# Exploring mutations in a minibinder against minor capsid protein

The target is minor capsid protein, or possibly one domain of it: MIVEFLVCKVAQHLDSKRLEDIVKQKIESVQPYLDSMVLQDSNYFCPLKDSHLQKSSITNTKIGSGLLIWQTPYARAQYYGEKFDHSKQRNPNACAKWFEAAKARWHSKWVRFVNEMLKNS

The starting minibinder is: DEVEKEIKEDVKAAEKELKKNGGDSKLAKAVLKQVKKAAKKRIKALKKIKKKDKKGNLVINNPFPQAALYAILYAQLKSQ

Computed backbone of the complex, before any changes:
């Protein structure tokens, strides 16, 4: 762990502004694809009975922003309401807190995706 | 409010990880600076959403902790 920061000789020779620009460029290259993947994975668990719920996330999320948005009158209530009928008949995977469900299932996939994108960028 | 708190805690977590792995190196400082800038940008976007907030809206901070994203970036740039 402590040796890692001492080994980075090439990065140490770049001026601070150039390093900041490289970091910014790499983040900006990955963020949109990560947002899109996470949104799709979250919607795997998102109730379909109200088709506007899933669709609102596509229309209202600004890909690249790092914020995922579901915009319906009841989105928050459905998300936090464990006792809500999440219409498993139309989506058998539907549940409350669908982002947390996606994270629990696919966090490792998201980490691998970020690693590959940052490596190849 | 909870989303904004989450974003700020993500910055604190990123700072801890970078100090643990990179100390006060030039690379670690550059990464931390961009983490802080990204967090400010997300908070600005969040405030715009809250101004337009229609009752019931759900906003989720992207599930990938910025600390994890920036630790991965730091390790990769370190290897160059």
């Amino acid at each position: 762990m402590i040796v890692e920061f001492l080994v980075c000789k090439v990065a140490q020779h770049l001026d601070s502004k150039r390093l900041e620009d490289i970091v910014k460029q790499k983040i900006e290259s990955v963020q949109p694809y990560l947002d899109s993947m996470v949104l799709q994975d979250s919607n795997y668990f998102c109730p379909l009975k109200d088709s506007h719920l899933q669709k609102s996330s596509i229309t209202n999320t600004k890909i690249g922003s790092g914020l995922l948005i579901w915009q319906t009158p009841y989105a928050r209530a459905q998300y936090y309401g464990e006792k809500f009928d999440h219409s498993k008949q139309r989506n058998p995977n539907a549940c409350a807190k669908w982002f947390e469900a996606a994270k629990a299932r696919w966090h490792s996939k998201w980490v691998r995706f970020v690693n590959e994108m940052l490596k190849n960028s | 409010d909870e989303v904004e708190k989450e974003i700020k805690e993500d910055v604190k977590a990123a700072e801890k990880e970078l100090k643990k792995n990179g100390g006060d190196s030039k690379l670690a400082k550059a990464v931390l600076k961009q983490v802080k800038k990204a967090a400010k940008k997300r908070i600005k976007a969040l405030k715009k959403i809250k101004k337009k907030d229609k009752k019931g809206n759900l906003v989720i901070n992207n599930p990938f902790p910025q600390a994890a994203l920036y630790a991965i970036l730091y390790a990769q740039l370190k290897s160059q």

All structures and binding outcomes here are computed predictions, not measurements.

## R42S, G56Q, L58F

Problem: How does the starting binder respond to R42S in helix 2 and the loop mutations G56Q and L58F?

Solution: Predicted affinity decreases. Ser42 loses arginine's hydrogen bonds to target Gln31 and Gly66, and Gln56 loses glycine's backbone bonds to target Ala75 and Arg76. The pose shifts, with Phe58 meeting target Gln71 instead of Trp70 and Tyr79.

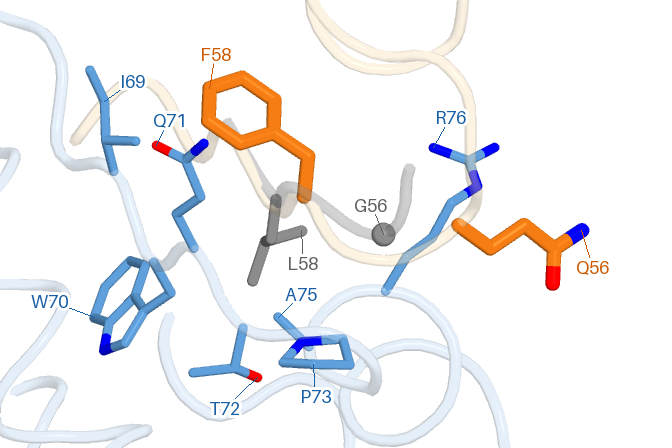
L58F and G56Q near target Trp70, Gln71 and Arg76, with old side chains gray, new ones orange and target residues blue. The close-ups each come from a single predicted structure, whose polar contacts are dashed; the discussion ignores those that don't recur across predictions.

## N21V, K55R, N62W

Problem: What follows from N21V in helix 1, with K55R and N62W in loops?

Solution: Predicted affinity is about unchanged, and the starting design stays. Binder positions 21 and 55 hardly reach the target. Trp62 trades asparagine's hydrogen bond to target Asp35 for packing against Leu34, Val38 and Phe99, possibly an even exchange.

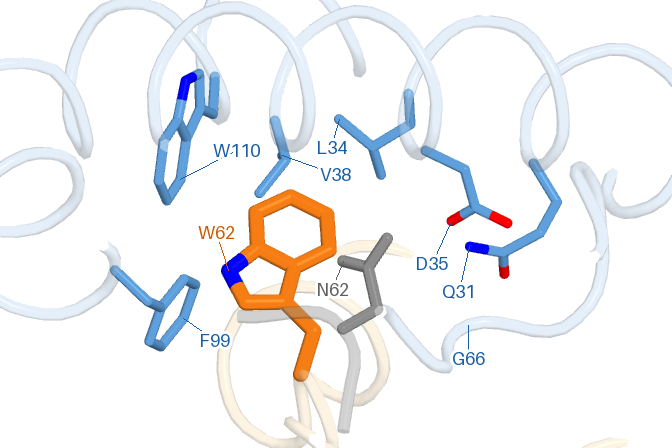
N62W beside target Leu34, Asp35, Val38 and Phe99.

## A30S, N57D, V59G

Problem: How do A30S in helix 2, N57D in a loop and V59G in the strand fare?

Solution: The calculation disfavors them. Ser30 keeps alanine's contacts with target Leu19 and Glu20, but Asp57 loses the packing on target Gln71. Gly59 has no side chain to cover target Leu67 and may also loosen the strand.

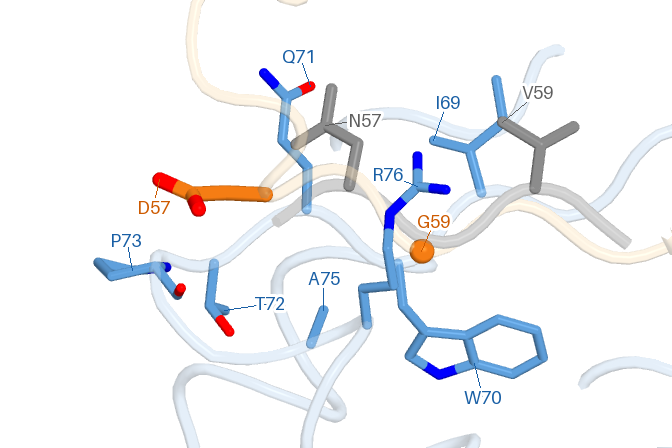
N57D and V59G near target Ile69, Trp70 and Gln71.

## R42Q, I72Q, Q76L

Problem: What happens when R42Q joins I72Q and Q76L in helix 3?

Solution: Predicted affinity falls. Gln42 bonds to the target's Ser65 backbone instead of Gln31 and Gly66. Polar Gln72 withdraws from target Val114 and Leu118, while Leu76 still touches Leu118 but cannot reproduce glutamine's hydrogen bonds to Asn115 and Lys119.

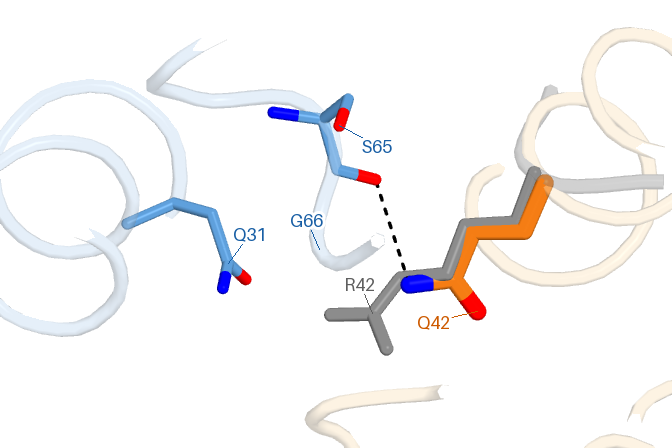
R42Q beside target Gln31, Ser65 and Gly66.

## L58D, I60Y, Q80E

Problem: What do L58D, the strand mutation I60Y and the terminal Q80E do?

Solution: The calculation shows no clear preference, so the starting design remains. In a shifted pose, Asp58 and Tyr60 give up backbone bonds to the target and packing on its Trp70 and Tyr79. Position 80 stays peripheral. The contacts do not explain why these losses are tolerated.

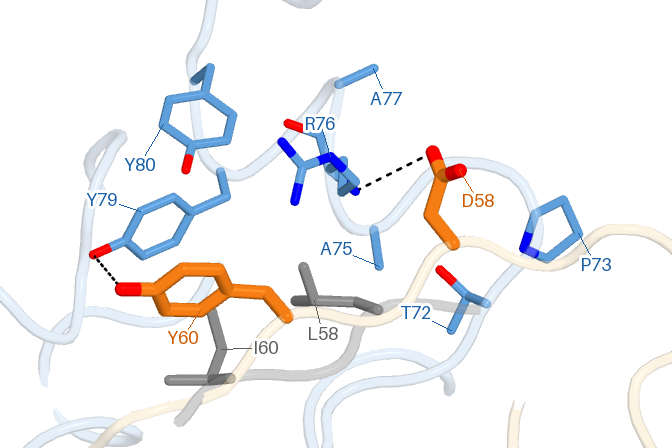
L58D and I60Y near target Ala75, Arg76 and Tyr79, with the old binder laid onto the new pose.

## K26I, L58V, L69W

Problem: How does the binder fare with K26I in helix 2, L58V in the loop and L69W in helix 3?

Solution: Predicted affinity increases, and all three mutations are carried forward. Ile26 drops a hydrogen bond to target Leu14 but packs against Ser16 and Leu19. Val58 keeps its backbone bond to target Trp70 and most of leucine's packing, while Trp69 retains target Val114 but loses Ile27. Nonpolar Ile26 may suit Leu19, though no mutation can be credited alone.

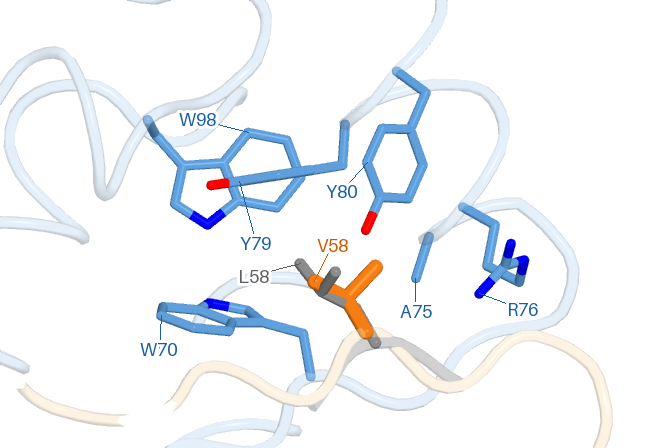
L58V among target Trp70, Ala75, Arg76 and Tyr79.

## V59E, P63V, L73D

Problem: Starting from this design, what comes of V59E, P63V in a loop and L73D in helix 3?

Solution: The variant is strongly disfavored by the calculation. Glu59 loses packing on target Leu67 and Ile69, Val63 leaves target Phe99, and Asp73 abandons target Lys26, Ile27 and Leu118. Placing carboxylates against largely nonpolar surfaces is probably costly.

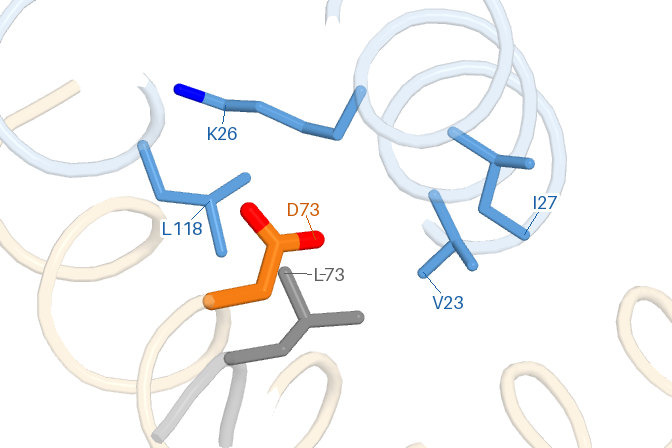
L73D near target Val23, Lys26, Ile27 and Leu118.

## K33A, N61L, L77G

Problem: What is the effect of K33A in helix 2, N61L in the strand and L77G in helix 3?

Solution: Predicted affinity drops. Ala33 cannot form lysine's salt bridge with target Glu20, and Gly77 gives up packing on target Val23 and Lys26. Leu61, like the asparagine before it, only grazes the target.

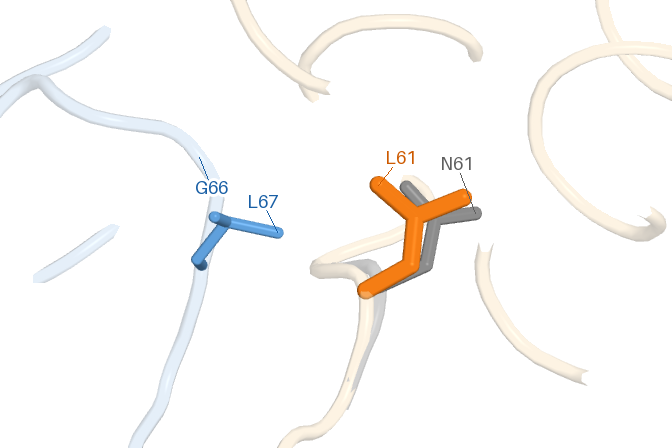
N61L beside target Gly66 and Leu67.

## R42H, V59I, P63F

Problem: How does the calculation treat R42H, V59I and P63F?

Solution: It disfavors them. His42 keeps arginine's bonds to the target's Ser65 and Gly66 backbone but misses Gln31. Although larger and still nonpolar, Ile59 and Phe63 lose packing on target Leu67, Ile69 and Phe99, suggesting that shape matters here.

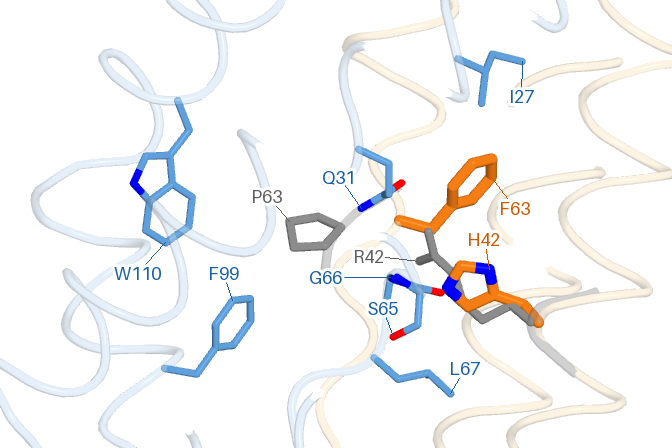
R42H and P63F near target Gln31, Ser65, Gly66 and Phe99.

## R42S, N61V, I72E

Problem: What results from combining R42S, N61V and I72E?

Solution: Predicted affinity decreases. Val61 gains a backbone bond to target Leu68 and packs on Trp70 and Phe99, while binder Val58 leaves Trp70. Glu72 still meets target Asn115, but Ser42 loses arginine's hydrogen bonds, which may outweigh the gains.

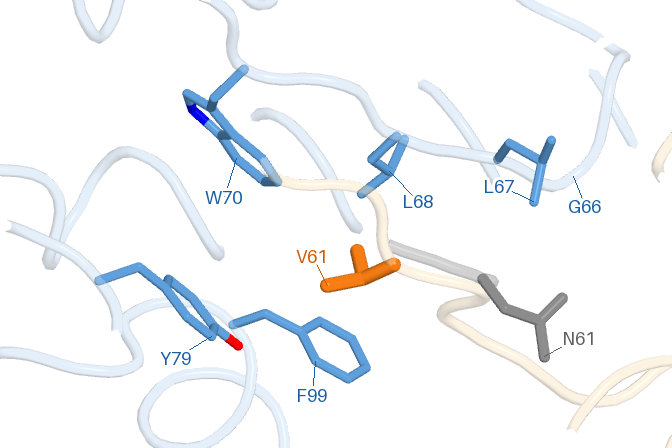
N61V among target Leu68, Trp70, Tyr79 and Phe99.

## R42E, N57K, Q76I

Problem: What happens with R42E, N57K and Q76I?

Solution: Predicted affinity falls sharply, and no reliable pose emerges, so new contacts cannot be read. Previously, Arg42 bonded to target Gln31, Ser65 and Gly66, Asn57 touched target Gln71, and Gln76 bonded to target Asn115. Neither glutamate nor isoleucine has a side chain suited to donating hydrogen bonds.

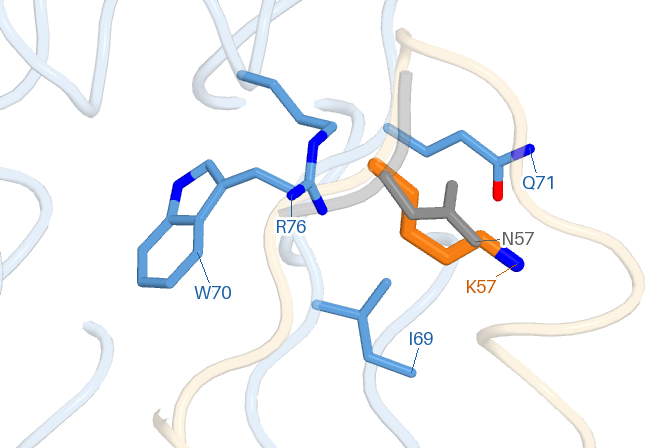
N57K near target Trp70, Gln71 and Arg76.

## A30I, R42D, F64R

Problem: How do A30I, R42D and the loop mutation F64R fare?

Solution: The calculation strongly disfavors them and cannot place the binder with confidence. Ile30 adds bulk where alanine met target Leu19 and Glu20, Asp42 reverses arginine's charge, and Arg64 puts a charge where phenylalanine lay against target Ile27. Any could contribute.

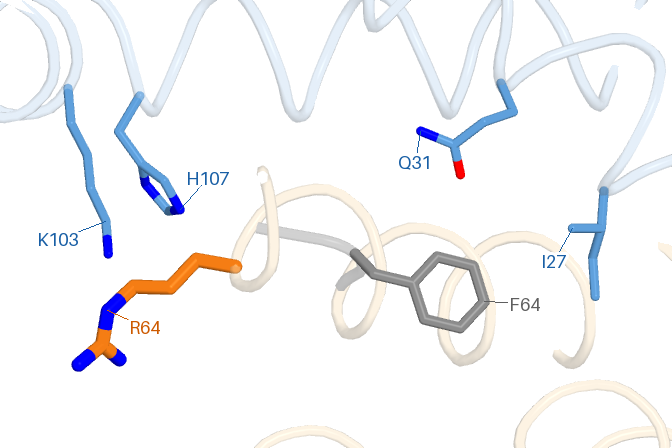
F64R near target Ile27, Gln31 and His107, with the variant laid onto the earlier design's pose.

## L27A, R42V, G56A

Problem: What follows from L27A in helix 2, together with R42V and G56A?

Solution: There is a large decrease in predicted affinity. Binder position 27 stays marginal, and Ala56 gains contact with target Pro73. The clearest loss is at Val42, which touches target Leu67 but makes none of arginine's hydrogen bonds.

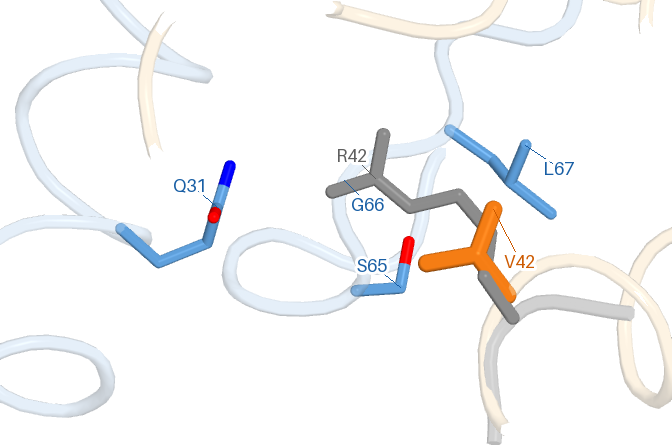
R42V beside target Gln31, Ser65, Gly66 and Leu67.

## L27I, R42A, L77F

Problem: What do L27I, R42A and L77F do together?

Solution: Predicted affinity drops steeply. The pose shifts, and Ile27 packs on target Leu19, but Ala42 retains only target Leu67. Phe77 loses leucine's contacts with target Val23 and Lys26, perhaps because the ring fits poorly.

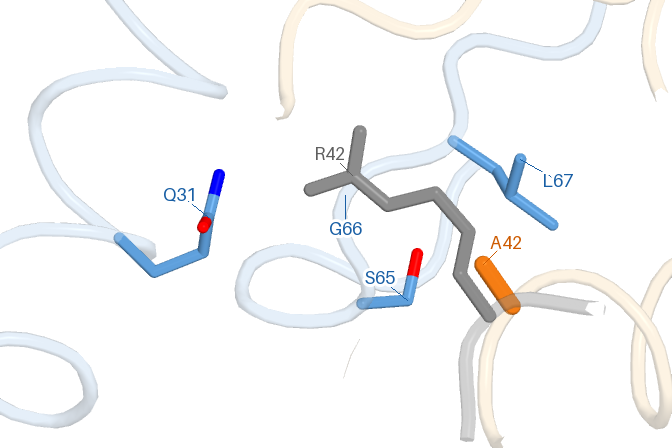
R42A beside target Gln31, Ser65, Gly66 and Leu67.

## Q34E, N61L, W69L

Problem: What comes of Q34E in helix 2, with N61L and W69L?

Solution: The calculation strongly favors this variant, which becomes the best design so far. As the pose shifts, Leu61 bonds to the target's Leu68 backbone and packs on Trp70, Tyr79 and Phe99, as binder Ile60 originally did. Leu69 regains target Ile27. Glu34 keeps target Val23 but trades Lys24 for the like-charged Glu20, so better nonpolar packing is the likelier explanation. N61L made no such contacts earlier, so its role seems to depend on context.

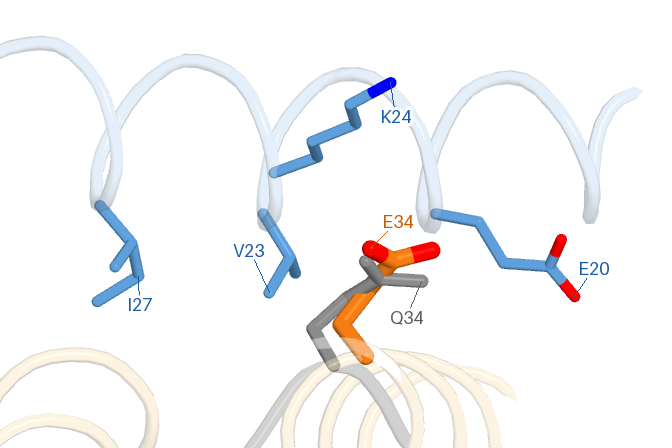
Q34E near target Glu20, Val23 and Lys24.

## E34Q, R42E, F64T

Problem: How does this design respond to E34Q, R42E and F64T?

Solution: Predicted affinity decreases greatly. Gln34 moves from target Glu20 back to Lys24, but Glu42 loses the hydrogen bonds to target Gln31 and Ser65. Small, polar Thr64 reaches only target Leu34, whereas phenylalanine also covered Trp110, Val111 and Val114.

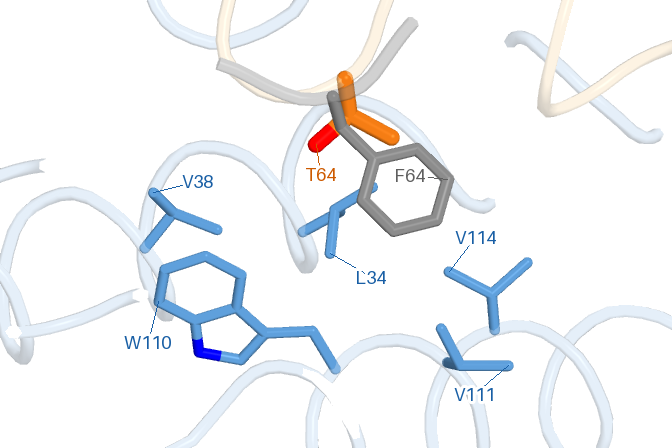
F64T near target Leu34, Trp110, Val111 and Val114.

## K54P, Q66P, Q76L

Problem: What is the effect of K54P in a loop, with Q66P and Q76L in helix 3?

Solution: They are heavily disfavored by the calculation. Leu76 keeps target Leu118 but loses glutamine's bonds to the Asn115 and Lys119 backbone. Binder positions 54 and 66 make no lasting contact before or after, though proline could distort the backbone.

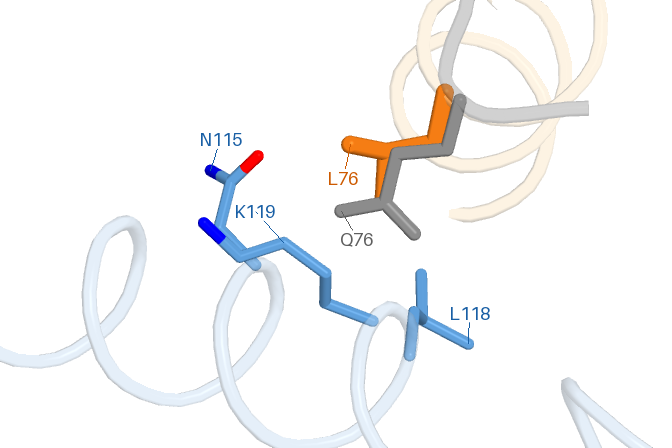
Q76L beside target Asn115, Leu118 and Lys119.

## A39G, P65N, Q66P

Problem: What happens with A39G in helix 2, P65N in a loop and Q66P?

Solution: Predicted affinity falls markedly. None of the original residues had a steady target contact. Now Pro66 packs on target Gln31 and Asn65 brushes it, while binder Arg42 loses its bond to it. Glycine and a relocated proline may alter how the binder presents its interface.

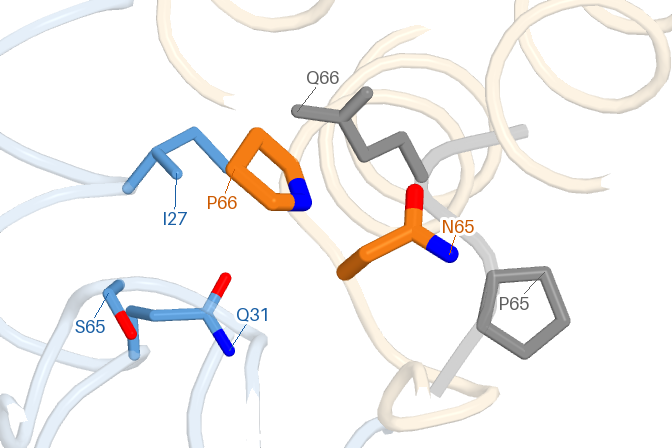
Q66P and P65N near target Ile27, Gln31 and Ser65, with the old binder laid onto the new pose.

## The resulting design

The overall best comes from the Q34E, N61L, W69L variant. It differs from the start by K26I, Q34E, L58V and N61L, with a confidently modelled interface and much higher predicted affinity.

Its sequence is: DEVEKEIKEDVKAAEKELKKNGGDSILAKAVLKEVKKAAKKRIKALKKIKKKDKKGNVVILNPFPQAALYAILYAQLKSQ

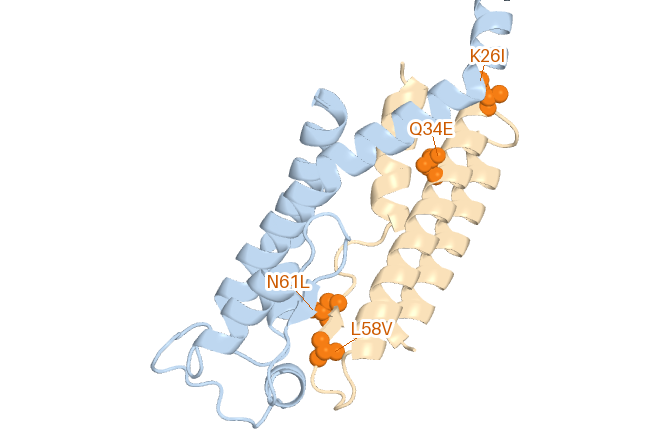
The whole final complex, with the target pale blue, the binder pale orange and side chains that differ from the start as orange spheres.

## What this target wants from a binder

Mutations always came in groups, so individual preferences are inferences. The predictions favor a binder strand paired with target Leu68 and Trp70, with nonpolar Val59 and Leu61 against Trp70 and Tyr79. Next to it, binder Pro63 meets target Val38 and Phe99, and aromatic Phe64 covers target Leu34, Trp110, Val111 and Val114.

On helix 3, they favor aliphatic Leu69, Ile72, Leu73 and Leu77, which with Tyr70 cover target Val23, Lys26, Ile27, Val114 and Leu118. On helix 2, Ile26 and small Ala30 sit against target Leu19.

The favored polar contacts are binder Lys33 with target Glu20, binder Gln76 with the target's Asn115 and Lys119 backbone, and the long, hydrogen-donating binder Arg42 with target Gln31 and Ser65. Every variant replacing Arg42 or Gln76 is disfavored.

The predictions argue against charges at binder positions 59, 64 and 73, against replacing Pro63 or Leu77, and against introducing glycine or proline into the binder's helices, even away from direct contacts.